Scientist: The target is a bacterial DUF493 domain-containing protein: MSDDLLLRLKEKLDEHHSFPCPYTFKFIVPLAKFAEMVELLKGFKFTTRESRTGKYISFTAELHMESSERVISIYRAAASIEGLIAL

The starting nanobody, numbered sequentially along its chain, is: EVQLLESGGGEVQPGGSLRLSCAASGFVKRFGLESWYRQAPGKQREWVSTIRNNGPPEYAESVKGRFTISRDNAKNTLYLQMSSLRAEDTAVYYCAKLTIRGGGGERELHLYWGQGTLVTVKP

A model of the two together, with the target as the first chain:
Amino acid sequence: MSDDLLLRLKEKLDEHHSFPCPYTFKFIVPLAKFAEMVELLKGFKFTTRESRTGKYISFTAELHMESSERVISIYRAAASIEGLIAL
Amino acid sequence: EVQLLESGGGEVQPGGSLRLSCAASGFVKRFGLESWYRQAPGKQREWVSTIRNNGPPEYAESVKGRFTISRDNAKNTLYLQMSSLRAEDTAVYYCAKLTIRGGGGERELHLYWGQGTLVTVKP
């Protein structure tokens, strides 16, 4: 995600959520990047699901988020993983 | 505590073959994804291959047709059969195993790494 997209997301999060609150992240990564994604989520609880073709893995984590800034920081860190899609 | 131990590395001539093994010790009922990675000196760790419970194994383009990943669930051991080895395959090879979250429980997923086994393809 670009920084401009992240800023617009932060504005929408602040507009539509009352932090702190539960927030669900869902990331889809190429199979080649699963270890990088697991390392990014180290210390958090998450579930995985493989795509039907087996070429992608989705990661789902529901976390207690103290602020929209914390949500954005996780998206920014995830964006460094090549081929990642945030949902 | 789960420990992973790679073996089977060594020196080999170009065109040669090696089989790497990764044995898991400790109490773990199942791994969902099992992979090989490699790291050449001064380079970032590179994905090589993954095998999973359902579906075909997957390979990096650079090793397709030359490497075969397999496992023996009874021995809790992951294998990488390497053939047609080239100088570019020289690296420390690591196995990585991810536990699966069975039944949709609250359990954390864990990624385990071995300490690596060196493969050197001589010039």

All structures and binding effects here are computed rather than measured.

The first trial is Arg52Phe, in the binder's CDR2. What happens?

Colleague: Arg52 has no assignable contacts, because the starting design cannot be placed reliably on the target. The variant scores below it. Its placement is also uncertain, so contacts cannot explain the drop, and the start remains the parent sequence.

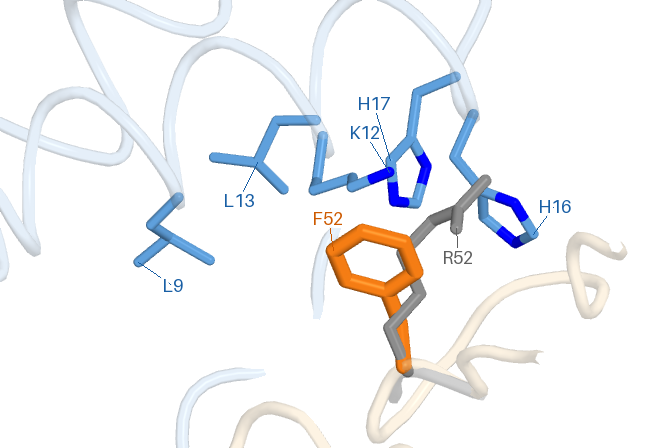
Arg52Phe near target Lys12, Leu13 and His16, with the old binder overlaid on the new pose, the old side chain gray, the new orange and target residues blue. Each close-up shows one of several predicted models, with close polar atoms joined by dashes; the text follows the consensus of the predictions, so the two can differ.

Scientist: What about Phe31Tyr + Glu58Phe + Ile100Arg, one in each CDR?

Colleague: Again, the old residues have no defined partners. This comes out ahead in the prediction and becomes the parent sequence. A credible pose emerges: Phe58 lies against target Leu31, Gly54 and Lys55, Tyr31 grazes target Thr48, and Arg100 has no consistent contact. A ring plausibly suits that leucine better than a carboxylate, but no substitution can be credited separately.

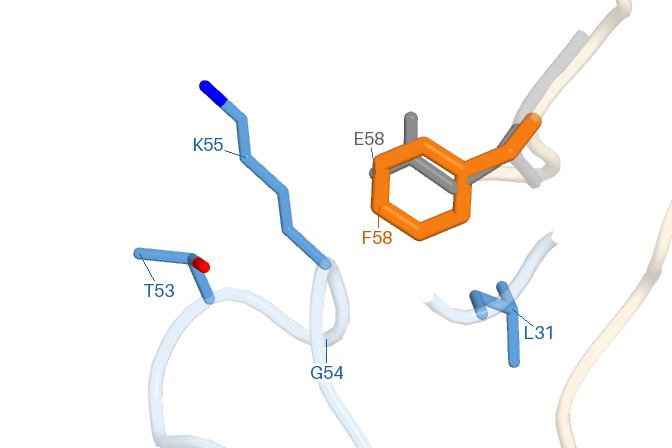
Glu58Phe beside target Leu31, Thr53, Gly54 and Lys55.

Scientist: And Leu33Gly + Glu108Asp + Leu111Ile?

Colleague: Leu33 in CDR1 rests on target Phe34 and Ile57. In CDR3, Glu108 meets target Lys45, and Leu111 covers target Phe34, Ala35 and Val38. The variant scores far below the parent sequence, with no reliable pose. Removing one leucine and reshaping another probably weakens the hydrophobic cover over the target helix.

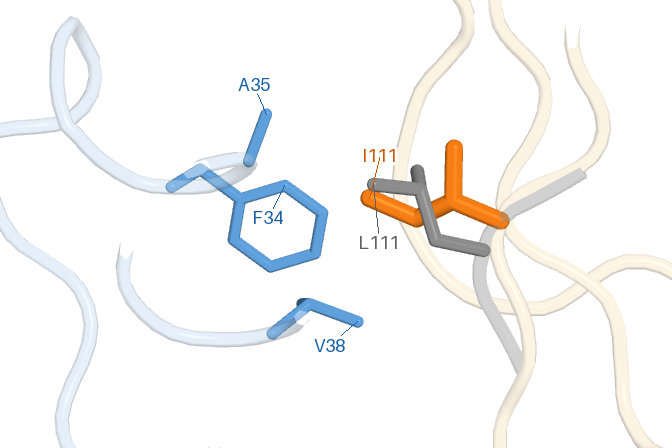
Leu111Ile beside target Phe34, Ala35 and Val38.

Scientist: How does Thr50Arg fare?

Colleague: Thr50, in CDR2, sits against target Leu31. Arginine comes out far behind in the prediction, and the binder's placement becomes uncertain. A long, charged side chain likely fits poorly where a small one meets a hydrophobic residue.

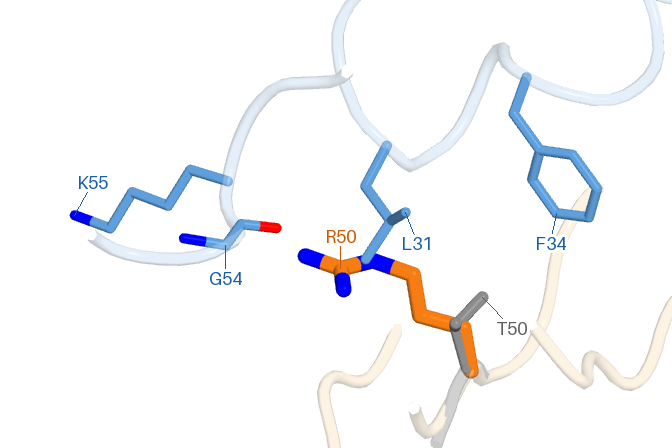
Thr50Arg overlaid on the earlier pose, near target Leu31, Phe34, Gly54 and Lys55.

Scientist: What of Phe58Tyr + Leu98Val + Leu109Gly?

Colleague: Phe58 touches target Leu31, Gly54 and Lys55. In CDR3, Leu98 contacts target Phe34, while Leu109 lies along the target strand from Phe46 to Thr48. This scores below the parent sequence and lacks a dependable pose. Shortening the leucines may cost packing, though the added hydroxyl could also matter.

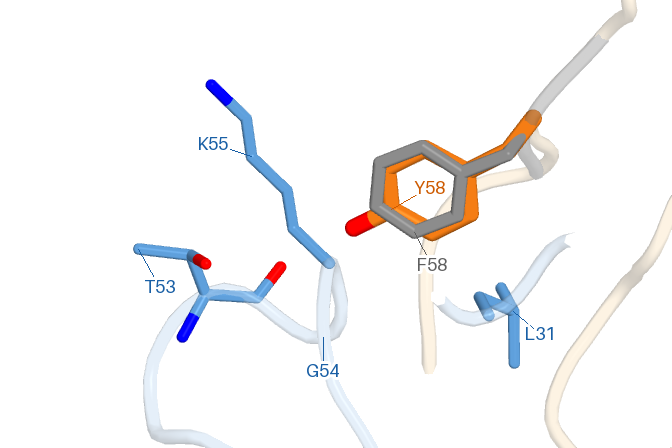
Phe58Tyr overlaid on the earlier pose, near target Leu31, Gly54 and Lys55.

Scientist: And Tyr31Arg + Glu108Gly + Leu111Asp?

Colleague: Tyr31 brushes target Thr48, Glu108 meets target Lys45, and Leu111 covers the target helix. The prediction puts this far behind, with no settled pose. Burying aspartate against nonpolar side chains is costly, making it a plausible cause among the three.

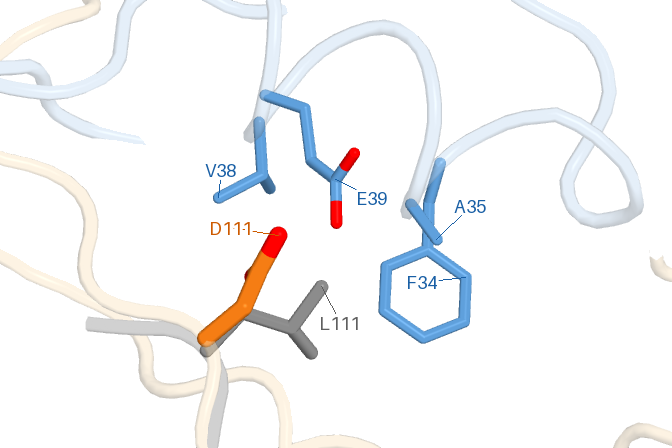
Leu111Asp overlaid on the earlier pose, near target Phe34, Ala35, Val38 and Glu39.

Scientist: What does Arg52Leu do?

Colleague: Arg52 forms a salt bridge with target Glu50. Leucine scores below the parent sequence, and the pose is no longer trustworthy. It presumably gives up the charge pairing without supplying enough packing in return.

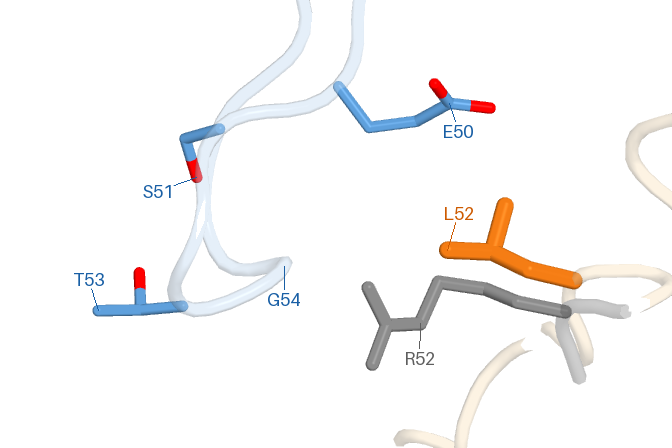
Arg52Leu near target Glu50, Ser51, Thr53 and Gly54.

Scientist: How about Tyr31Met, in CDR1?

Colleague: Tyr31 only skims target Thr48. The two designs score about level, so tyrosine stays. Methionine finds no lasting contact, suggesting that the glancing touch contributes little.

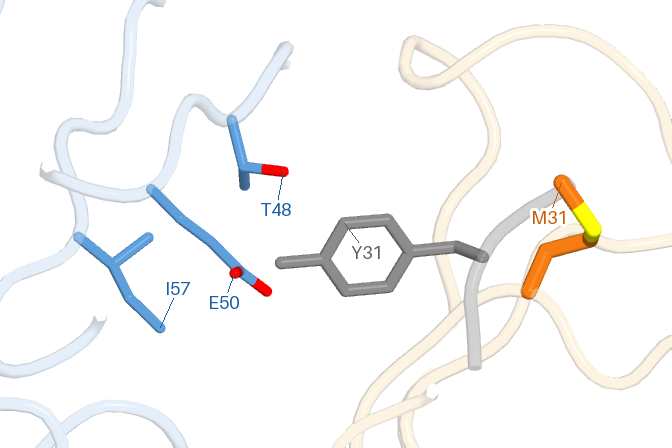
Tyr31Met near target Thr48, Glu50 and Ile57.

Scientist: What happens with Ser35Gly + Glu108Met + Leu111Phe?

Colleague: Ser35 in CDR1 touches target Phe34, Glu108 meets target Lys45, and Leu111 sits on the target helix. The variant comes out far behind in the prediction and cannot be placed with confidence. Glycine might loosen the binder's backbone, or phenylalanine might crowd the helix, but this trial cannot separate the effects.

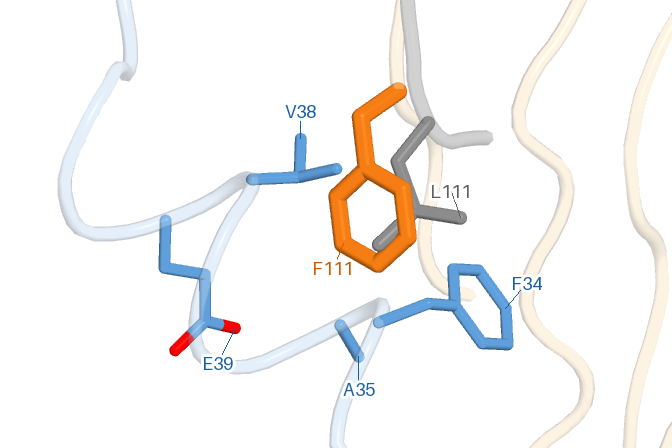
Leu111Phe near target Phe34, Ala35, Val38 and Glu39.

Scientist: And Leu33His?

Colleague: Leu33 nestles against target Phe34 and Ile57. Histidine scores below the parent sequence, leaving no clear pose. This substitution stands alone, so it supports the inference that the patch prefers an aliphatic side chain to a polar ring.

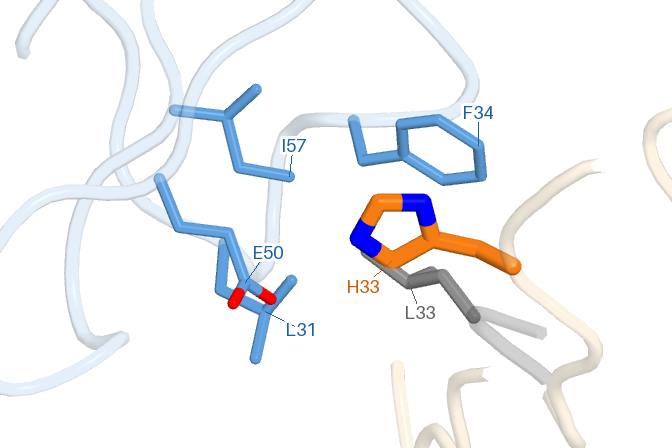
Leu33His near target Leu31, Phe34, Glu50 and Ile57.

Scientist: What about Leu109Asp?

Colleague: Leu109 lies along target Phe46, Thr47 and Thr48. Aspartate comes out far ahead in the prediction and is carried forward. It still touches target Phe46 and Thr47, makes a backbone-to-backbone hydrogen bond with Phe46, and hydrogen bonds to both the backbone and side chain of Thr48. Elsewhere, binder Arg100 gains a hydrogen bond to target Thr48 and binder Leu33 reaches target Glu50, while binder Ser35 leaves target Phe34. The strand apparently offers polar groups that a short carboxylate can satisfy and leucine's side chain cannot.

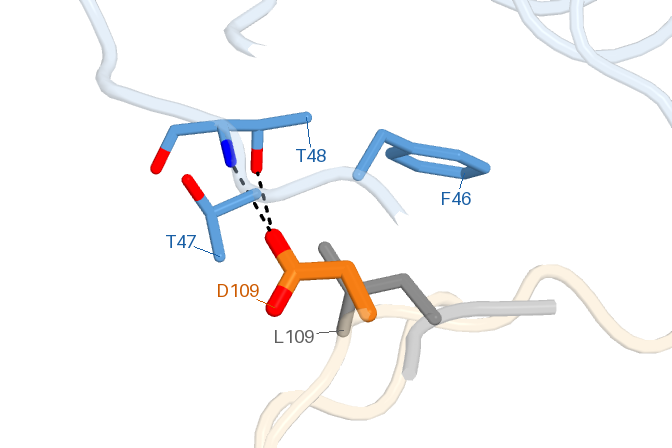
Leu109Asp beside target Phe46, Thr47 and Thr48.

Scientist: How does Phe58Asn + Arg107His + Leu111Phe compare?

Colleague: Phe58 contacts target Leu31, Gly54 and Lys55, Arg107 in CDR3 grazes target Thr47, and Leu111 now touches target Phe34 and Val38. This scores below the parent sequence. Asn58 keeps only target Leu31, His107 settles against target Thr47, and Phe111 retains the leucine's partners. Lost aromatic packing at binder position 58 may be responsible, although the extra bulk at 111 could contribute.

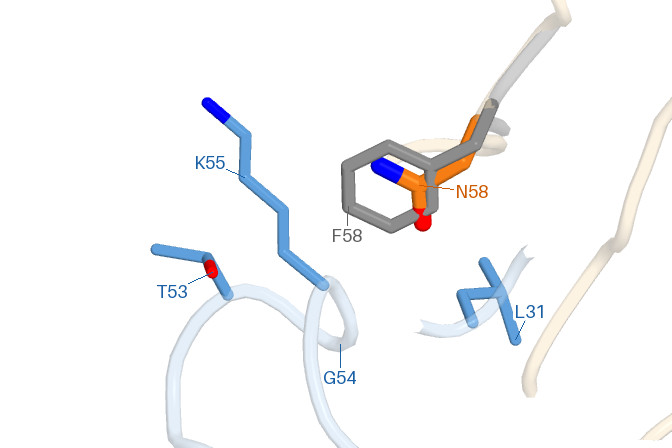
Phe58Asn near target Leu31, Thr53, Gly54 and Lys55.

Scientist: And Arg52Phe + Asn53Ser + Glu108Tyr?

Colleague: Arg52 pairs with target Glu50 and touches target Gly54, neighboring Asn53 has no steady partner, and Glu108 meets target Lys45. The combination scores above the parent sequence and replaces it. Phe52 spreads over target Leu31, Glu50, Gly54 and Ile57, while Ser53 stays unengaged. Tyr108 lies against target Lys45 and Phe46 and hydrogen bonds to target Glu62. Binder Leu33 loses target Glu50 and Ile57, and binder Tyr37 loses a hydrogen bond to the backbone of target Ala35.

The two rings plausibly repay those losses and the missing salt bridge. Since Arg52Phe alone falls behind in the starting design, it may need the surrounding interface, or its companions may supply the gain.

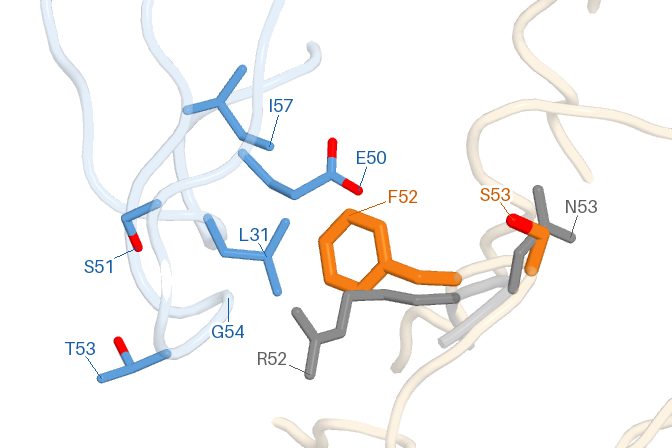
Arg52Phe + Asn53Ser near target Leu31, Glu50, Gly54 and Ile57.

Scientist: What comes of Arg107Val + Asp109Tyr + His110Lys, all in CDR3?

Colleague: Arg107 brushes target Thr47, Asp109 hydrogen bonds to the target strand, and His110 has no stable contact. The prediction puts this far behind. Val107 only skims target Phe46 and Thr47, Lys110 stays free, and Tyr109 touches target Phe46 without the aspartate's hydrogen bonds. Binder Arg100 loses its hydrogen bond to target Thr48 and its salt bridge with target Glu50, and binder Phe52 leaves target Gly54. Binder Leu98 and Leu111 gain helix contacts, which apparently cannot replace the polar network.

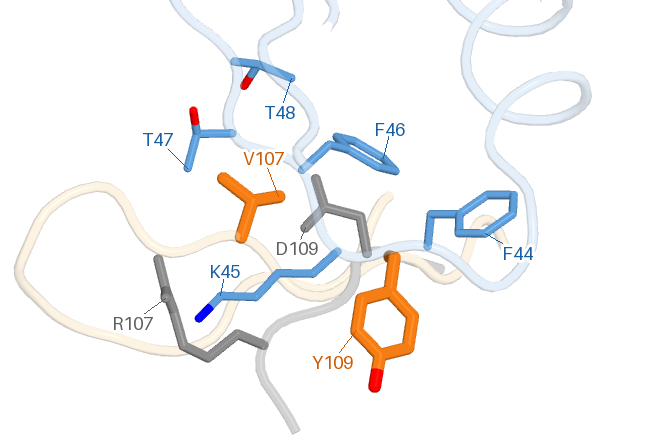
Asp109Tyr + Arg107Val near target Phe46, Thr47 and Thr48, with the old binder overlaid on the new pose.

Scientist: What about Leu33Val + Arg100Ser + Leu111Ser?

Colleague: Both leucines contact target Phe34, Leu111 also meets target Val38, and Arg100 bonds to target Thr48 and Glu50. The variant scores far below the parent sequence, with no convincing pose. Shorter side chains probably weaken the hydrophobic and polar contacts together.

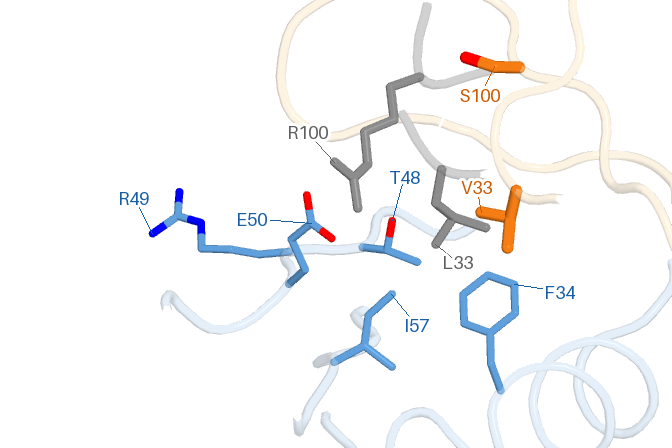
Leu33Val + Arg100Ser near target Phe34, Thr48, Glu50 and Ile57.

Scientist: And Asn54Ser?

Colleague: Asn54, in CDR2, makes no persistent target contact. The prediction is essentially unchanged, and the parent sequence stays. Serine finds no partner either, which likely explains the indifference.

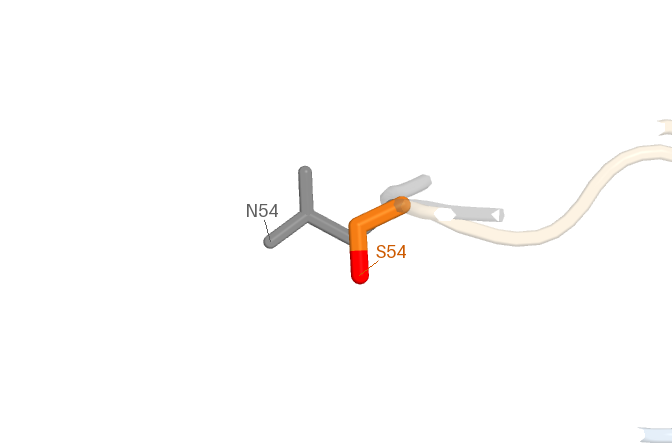
Asn54Ser, with no target residue close enough to draw.

Scientist: Which design is best overall?

Colleague: It carries Phe31Tyr + Arg52Phe + Asn53Ser + Glu58Phe + Ile100Arg + Glu108Tyr + Leu109Asp and scores far above the start, with moderate confidence in its predicted interface: EVQLLESGGGEVQPGGSLRLSCAASGFVKRYGLESWYRQAPGKQREWVSTIFSNGPPFYAESVKGRFTISRDNAKNTLYLQMSSLRAEDTAVYYCAKLTRRGGGGERYDHLYWGQGTLVTVKP

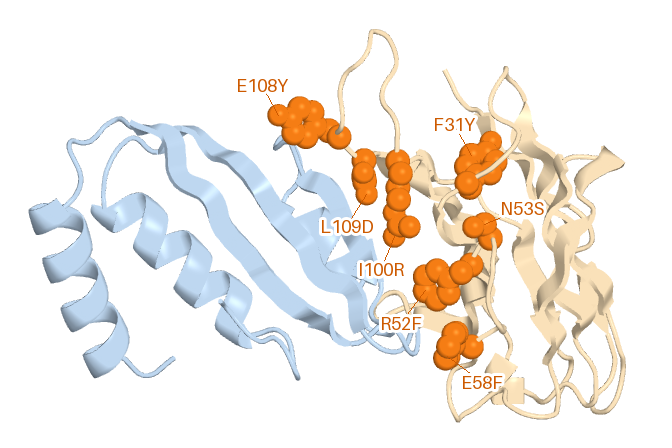
The final complex, with the target pale blue, the binder pale orange and side chains that differ from the start as orange spheres.

Scientist: So what does this target want from a binder?

Colleague: The predictions favor hydrophobic cover beside a polar network. Binder Leu33, Leu98 and Leu111 gather around target Phe34, while framework Tyr37 and Trp113 meet target Ala35. Around target Leu31, they favor the binder's compact Thr50 alongside aromatic Trp47, Phe52 and Phe58.

Along the target strands, they favor hydrogen bonding: binder Asp109 to target Phe46 and Thr48, Arg100 to target Thr48 with a salt bridge to Glu50, and Tyr108 to target Glu62. Asp109 is the only gain isolated by a single substitution, as the others arrive in groups.

They disfavor arginine at binder position 50, histidine at 33 and leucine at 52, as well as combinations that shrink the helix-facing leucines, make them polar or replace Asp109 with a bulky ring. Positions 31 and 54 tolerate the single substitutions tried, with no predicted benefit.